# A minibinder for a halobacterial pyridoxamine 5'-phosphate oxidase family protein

The target was a pyridoxamine 5'-phosphate oxidase family protein from Halobacteria.

Target sequence: MSLPPEAKRLLEDEPVMAHLATCTDGRPHVAPVWYVYDEGTVELVTTGRKLANVRENPRVALSIEESENGDAQWTVTLLGTATVVEDDDENRAARRRINAKYDASPDAYAENTLVRIDVGSGSYRTY

Starting binder: SLSGFDLSNEDLAIANAFISDLIDDVKKIKTRRELEKAMNKAMRFVGNNPEAFAKISFQEIYMIAKAELSKEEAELLLEVLEAVADFQGKDFND

Predicted structure:
Amino acid sequence: MSLPPEAKRLLEDEPVMAHLATCTDGRPHVAPVWYVYDEGTVELVTTGRKLANVRENPRVALSIEESENGDAQWTVTLLGTATVVEDDDENRAARRRINAKYDASPDAYAENTLVRIDVGSGSYRTY
Amino acid sequence: SLSGFDLSNEDLAIANAFISDLIDDVKKIKTRRELEKAMNKAMRFVGNNPEAFAKISFQEIYMIAKAELSKEEAELLLEVLEAVADFQGKDFND
Repeated sequence: MSLPPEAKRLLEDEPVMAHLATCTDGRPHVAPVWYVYDEGTVELVTTGRKLANVRENPRVALSIEESENGDAQWTVTLLGTATVVEDDDENRAARRRINAKYDASPDAYAENTLVRIDVGSGSYRTY
Repeated sequence: SLSGFDLSNEDLAIANAFISDLIDDVKKIKTRRELEKAMNKAMRFVGNNPEAFAKISFQEIYMIAKAELSKEEAELLLEVLEAVADFQGKDFND
């Protein structure tokens, strides 16, 4: 699935949080995450309920939005399939890219687990 | 004050700096973009100080910091702290 170039630049460059939707046994969960996007792949590091859900059900959604004065300026919605990546070298590389995007210390959240999402479909809307 | 917690002097100073920054930031929030910047700033601070924040509940931080805030400001503080807790995969009340 290919998003328009404008949407790809927003996902790559804007340090706006994504809201990650996960679900196990029909129980949905939504929480904020930091992420990086590159060529149809999202990477994030996580723990807790988000990680537990992904381990049981790889189907995920993300919503990324920037608003001003209560009005959305743009929205990207992604649907994808998550893989839990246990390799320490891949984790370190990904978390450093993520942390650089959000201007955090390179090894912030080092105990979190890398989740890689293969994006299957997406939508982009401006207002 | 966090004087009732079993924290080292260094961890207590980190926690007090976090609380002071939160109070100042929340008082300035006028837009959704500013709220998100405050959340990201809080998430950076917590991620940079894992040992201090392993010992502290965000509910306790909320109770301390809200004493310096109006009702509206305390609602924004709660939104920031709940987002940080969710980001970390923690229960707000732990």

Every structure and change in binding here was computed, not measured.

## Around the target's W34 and Y109

Our first mutant carried F87W, in the binder's fifth helix, and its predicted binding ranked below that of the starting design, our incumbent. Phenylalanine had rested against target P32, V33, W34 and Y109, with a backbone hydrogen bond to K50. Tryptophan gave up P32, which binder A83 picked up, and its backbone bonded to target N112 instead. The larger ring may have fitted less comfortably.

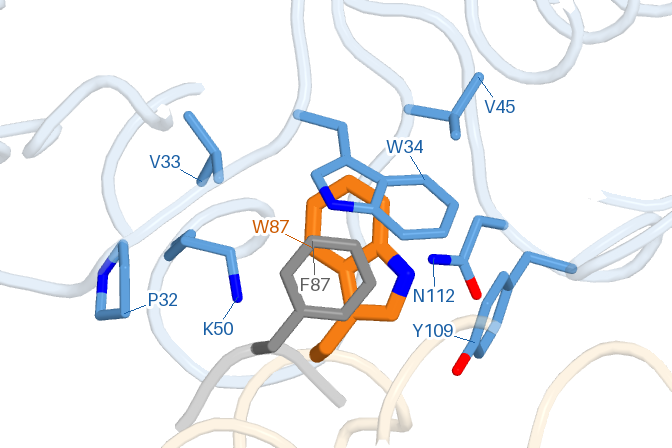
F87W near target P32, V33, W34 and Y109, with the old side chain gray, the new one orange and target residues blue. Dashes in these pictures mark polar contacts in a single prediction; the discussion ignores those that don't recur across predictions.

Next came R44H, in the second helix, and its computed binding was judged worse. Arginine had stretched along target W34, D103 and A104 to hydrogen-bond with the backbone of Y102. Histidine kept W34 and A104 but bonded to the D103 backbone instead. New contacts elsewhere did not compensate, suggesting that arginine's reach or charge mattered.

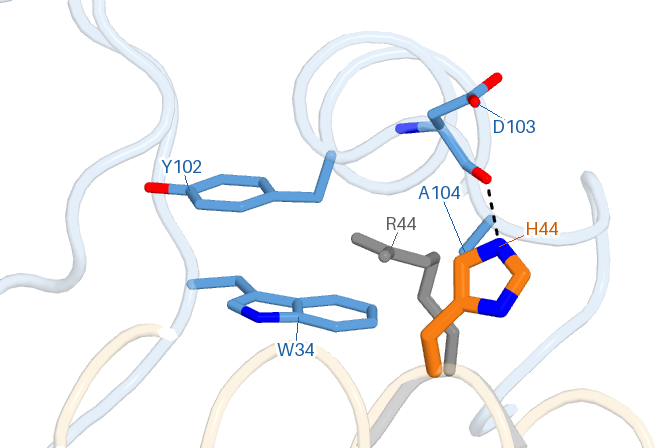
R44H beside target W34, Y102, D103 and A104.

What G47W did, one turn along that helix, was sharply reduce predicted binding. Glycine had made a backbone hydrogen bond to target Y109. Tryptophan lost it, while touching target W34, V45, A108, A110 and N112 and bonding to N99. Binder P50 now met Y109, but binder M43 and F87 both lost hold of it. So you can add contacts and still lose ground, here probably by disrupting a close fit.

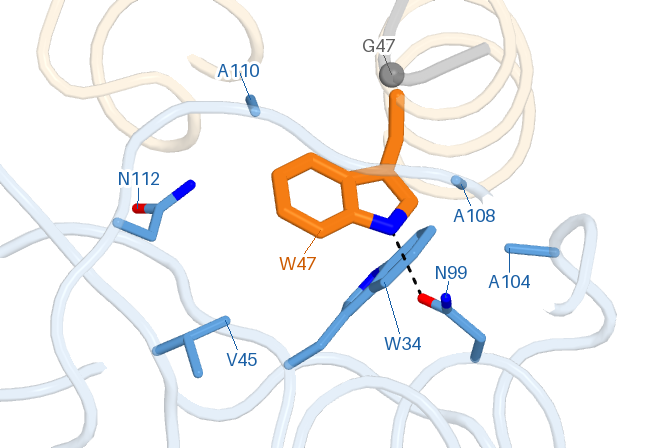
G47W among target W34, V45, N99, A108, A110 and N112.

Incorporating G47H also lowered predicted affinity greatly. The complex could not be placed reliably, so we had no new contacts to compare. Perhaps the helix approached target Y109 too closely to leave room for a ring.

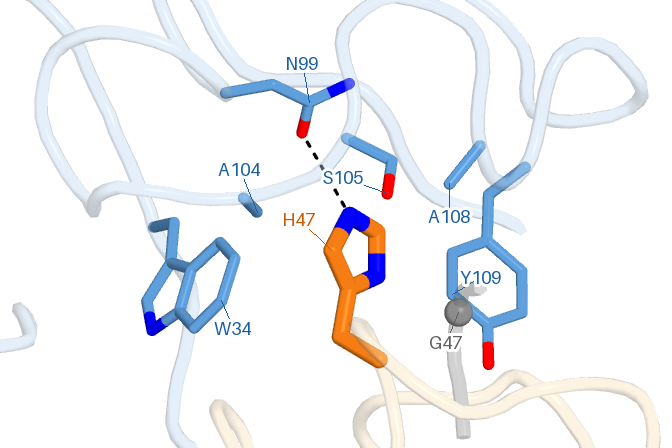
G47H near target W34, N99, A108 and Y109.

Together, M43Y and G47W made the binder a far worse predicted partner. Binder M43 had nestled against target M17, P32 and W34, with its backbone bonded to Y109, but the mutant had no trustworthy arrangement. Since G47W was damaging alone, we could not tell what tyrosine contributed.

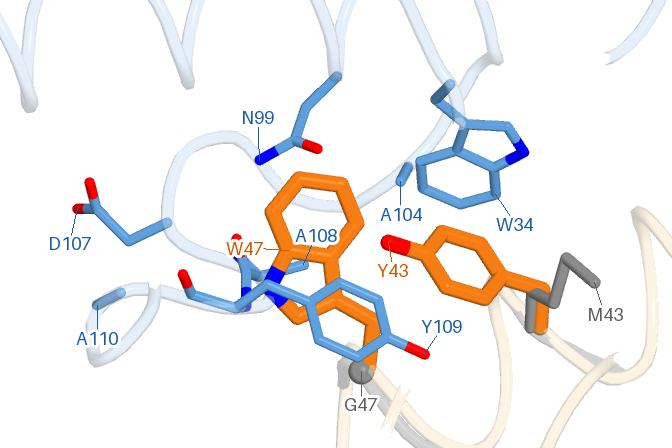
M43Y and G47W, laid onto the earlier design's pose, near target W34, A104, A108 and Y109.

With M39L and G47D, the binder likely ranked far below the incumbent. Binder M39 had touched target M17, and again the new binding mode was uncertain. Aspartate's bulk and charge at the close approach to target Y109 were plausible causes, although the leucine was never tested separately.

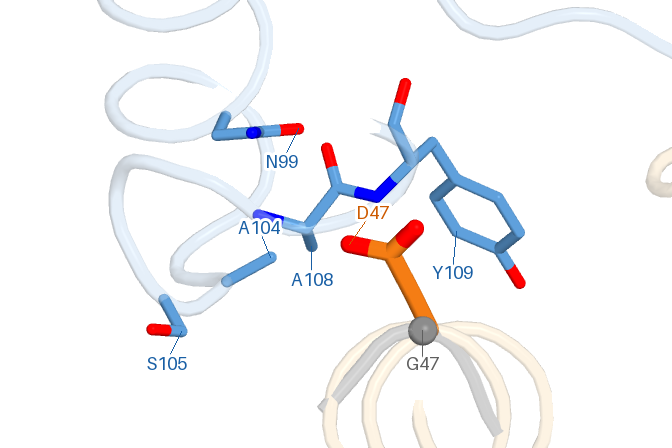
G47D, laid onto the earlier design's pose, near target N99, A108 and Y109.

## The target's M17 and the loop at D103

The M43Q mutant was compared with the incumbent, and its modelled binding was judged much worse. Glutamine kept target W34 and the backbone bond to Y109 but let go of M17 and P32. Binder E36 also stopped leaning on target M17. A polar amide was probably a poor match for this greasy patch.

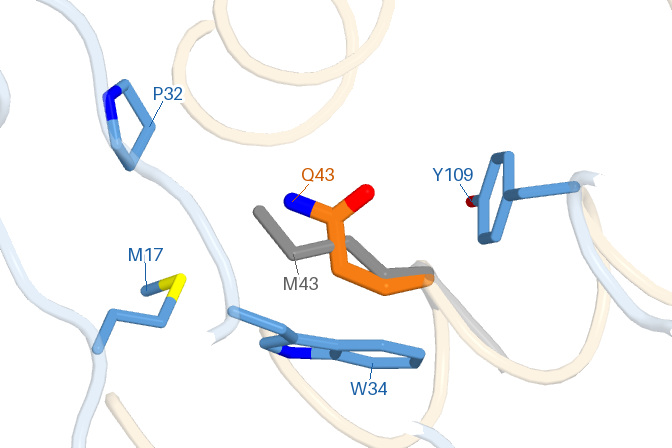
M43Q beside target M17, P32, W34 and Y109.

The effect of E36I, earlier in the second helix, was a steep fall in predicted binding. Glutamate had both touched target M17 and hydrogen-bonded to its backbone, whereas isoleucine made no lasting contact. A new salt bridge from binder R33 to target E14 did not make up for it. The position seemed to need a longer side chain with a polar tip.

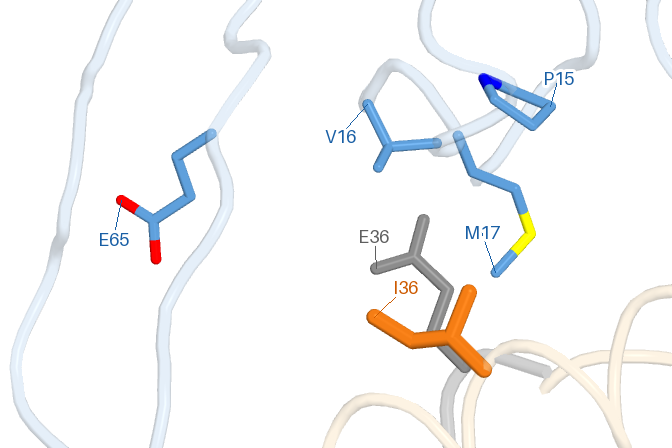
E36I near target P15, V16 and M17.

Introducing R44F with A83L cut computed affinity heavily. Phenylalanine stayed against target D103 and A104 but lost W34 and the bond to Y102. In the fifth helix, leucine reached target M17 and P32, where alanine had only grazed P32, while binder F87 lost target W34. Either replacement could have contributed.

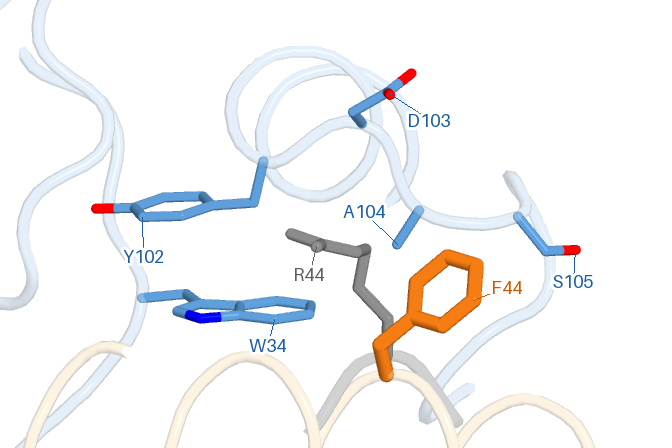
R44F beside target W34, Y102, D103 and A104.

On its own, R44Y made the binder bind far worse in the prediction. Like phenylalanine, tyrosine kept only target D103 and A104, and its hydroxyl did not restore the backbone bond. None of the rings tried here seemed able to stand in for arginine's flexible chain and charged, hydrogen-donating tip.

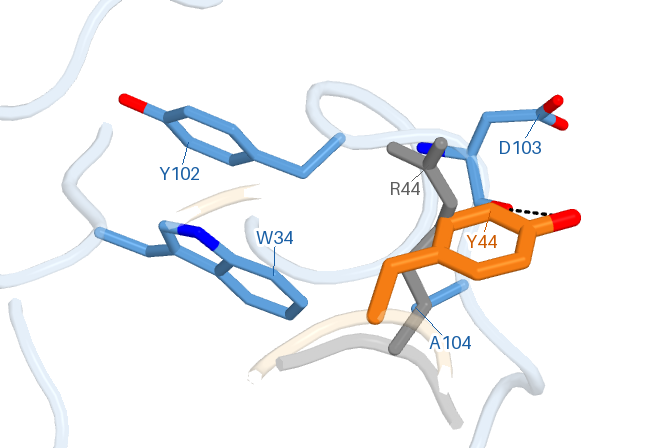
R44Y beside target W34, Y102, D103 and A104.

With E36Q and P50R, predicted binding ranked alongside the incumbent's, so neither was kept. Glutamine preserved both interactions with target M17 and added V16. Binder position 50, in the third helix, had no persistent target contact before or after. Set beside E36I, this suggested that hydrogen bonding mattered more than charge at 36.

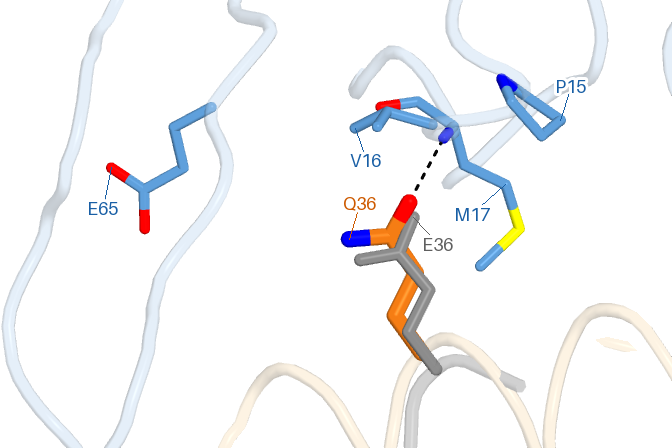
E36Q beside target P15, V16 and M17.

When N40A was assessed, its computed binding was judged equivalent, and the incumbent stayed. Asparagine, in the second helix, had touched target M17 and hydrogen-bonded to W34 and the P15 backbone. Alanine kept only M17. Those bonds apparently added little, or were offset by new ones from binder E36 to target H19 and binder F87 to target N112.

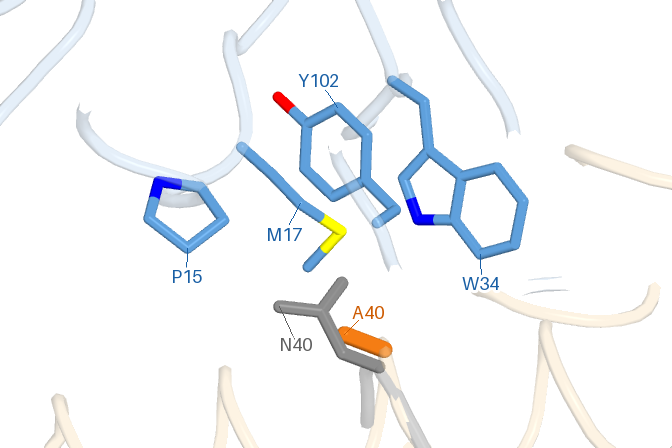
N40A near target P15, M17 and W34.

## The binder's fifth helix and its neighbours

What F87P did was reduce predicted binding. Proline lost all of phenylalanine's nonpolar contacts, leaving a backbone bond to target N112, and binder D86 lost its bond to target K50. Proline is short and lacks a backbone NH, so it may have both underfilled the site and distorted the helix.

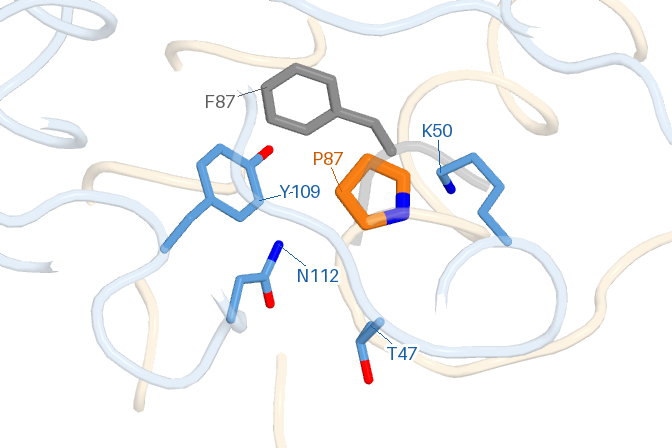
F87P, with the old binder laid onto the new pose, near target K50, Y109 and N112.

Combining M43G with F87I lowered expected affinity. Glycine retained only the backbone bond to target Y109. Isoleucine kept target W34 and Y109 and gained M17, but lost P32, V33 and the K50 bond. Notice that the drop was smaller than with M43Q. Perhaps isoleucine covered part of the vacated patch, though the two effects could not be separated.

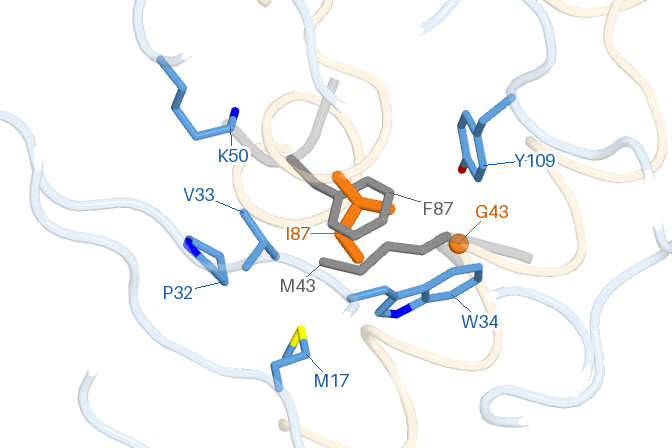
F87I and M43G around target M17, P32, W34 and Y109.

With A83V, the binder was predicted to bind no differently, and the replacement was left behind. Valine turned a glancing touch on target P32 into a proper contact, and binder F87 gained a backbone bond to target N112. Meanwhile, binder D86 lost its bond to target K50, possibly cancelling the gains.

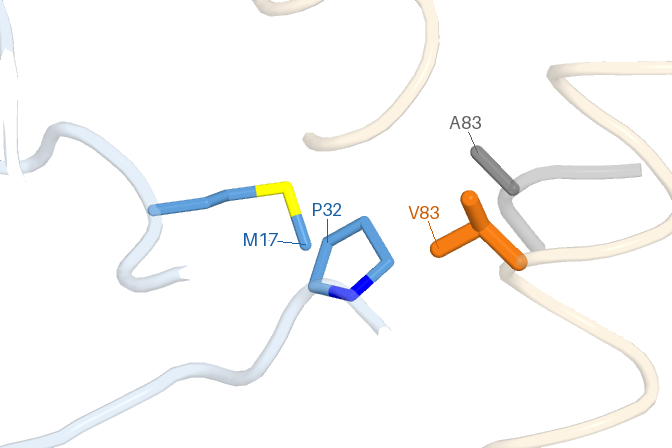
A83V near target M17 and P32.

Carrying G47I and F87M, the binder ranked far below the incumbent in predicted binding. No dependable complex emerged. Every mutant that replaced binder G47 had fared very badly, which pointed toward the isoleucine and told us little about the methionine.

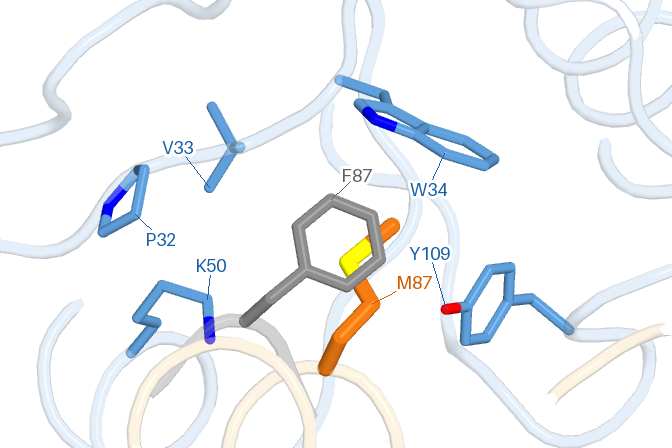
F87M near target P32, V33, W34, K50 and Y109.

## The two helices across W34 and Y109

The mutant with N40I and Q88L was evaluated, and its modelled binding was judged better. It became the incumbent. Isoleucine traded asparagine's hydrogen bonds for nonpolar contact with target M17 and W34, and leucine lay against target Y109 as glutamine had. Binder R44 left target W34 but gained a bond to the D103 backbone, and binder N48 settled against target S105. Hydrophobic side chains plausibly suited these surfaces, but neither replacement could take the credit alone.

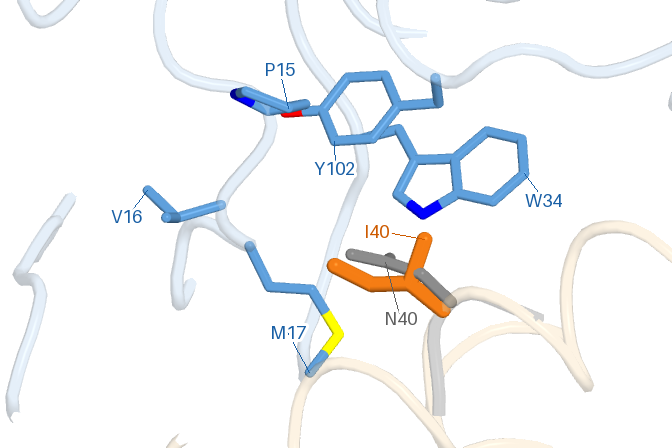
N40I beside target P15, M17, W34 and Y102.

What F87M did, on this new incumbent, was boost predicted binding, and it too was carried forward. Methionine kept target W34 and Y109, released P32 and V33, and moved its backbone bond from K50 to N112. Binder R44 regained target W34. Binder D86 left target P32 but gained a hydrogen bond to H29 and a salt bridge with K50. The N112 bond had also appeared with tryptophan and proline, so the likelier explanation was a flexible hydrophobic chain that let its neighbours settle.

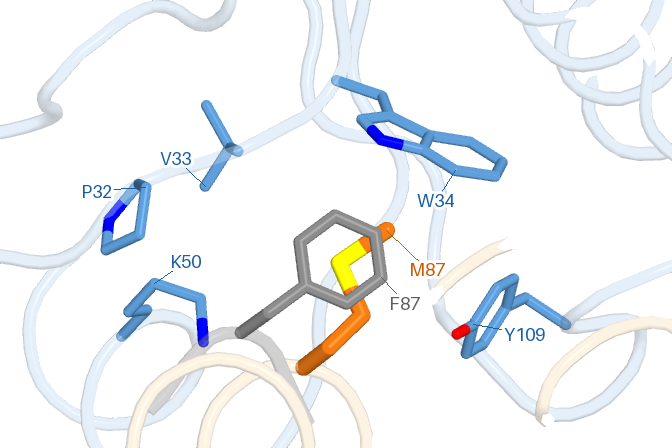
F87M among target P32, V33, W34, K50 and Y109.

Incorporating I40L did not appreciably alter predicted affinity, so isoleucine stayed. In the incumbent it now touched target M17 and Y102. Leucine exchanged M17 for W34, and binder R44 lost its bond to the target's D103 backbone. Either branched hydrophobic side chain seemed acceptable.

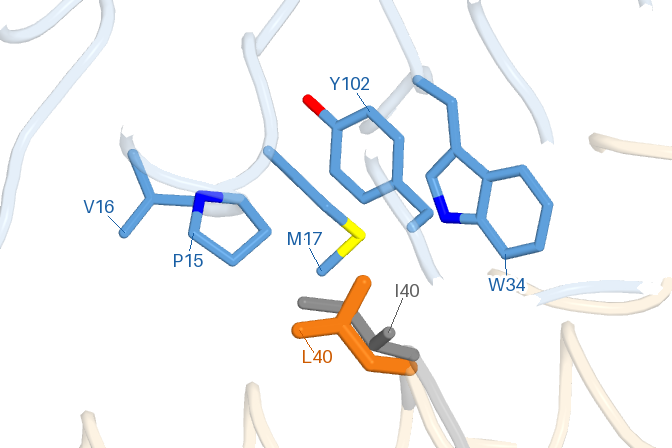
I40L near target M17, W34 and Y102.

## What this target wants

The best design overall carried N40I, F87M and Q88L. It was predicted to bind better than the start, with a confidently modelled interface.

Final binder: SLSGFDLSNEDLAIANAFISDLIDDVKKIKTRRELEKAMIKAMRFVGNNPEAFAKISFQEIYMIAKAELSKEEAELLLEVLEAVADMLGKDFND

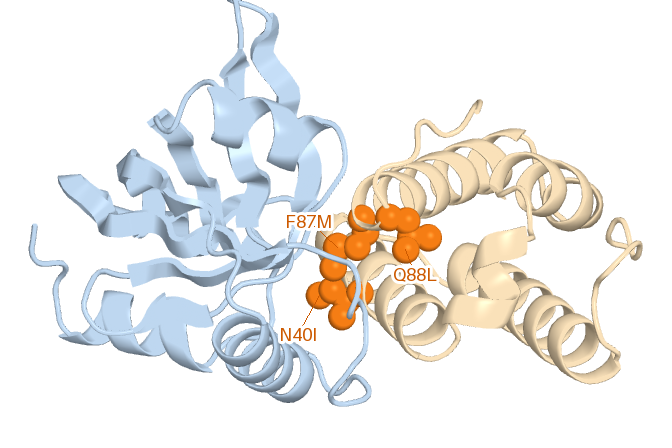
The final complex, with the target pale blue, the binder pale orange and the side chains that differ from the start as orange spheres.

The predictions favored hydrophobic cover over target M17, W34 and Y109: methionine at binder positions 43 and 87, isoleucine or leucine at 40, and leucine at 88, whose support came only from a paired replacement. Binder M39 also lay against target M17 but was never varied alone.

Around that core, they favored arginine at binder 44 to reach the target backbone at Y102 and D103, and glutamate, or probably glutamine, at 36. In the final model, binder R33 paired with target E66 and E68, binder N48 with target S105, and binder D86 with target H29 and K50, although these positions went untested.

Above all, the predictions favored keeping glycine at binder 47, apparently to leave room near target Y109. They argued against rings at 44, glutamine at 43, isoleucine at 36, and tryptophan or proline at 87.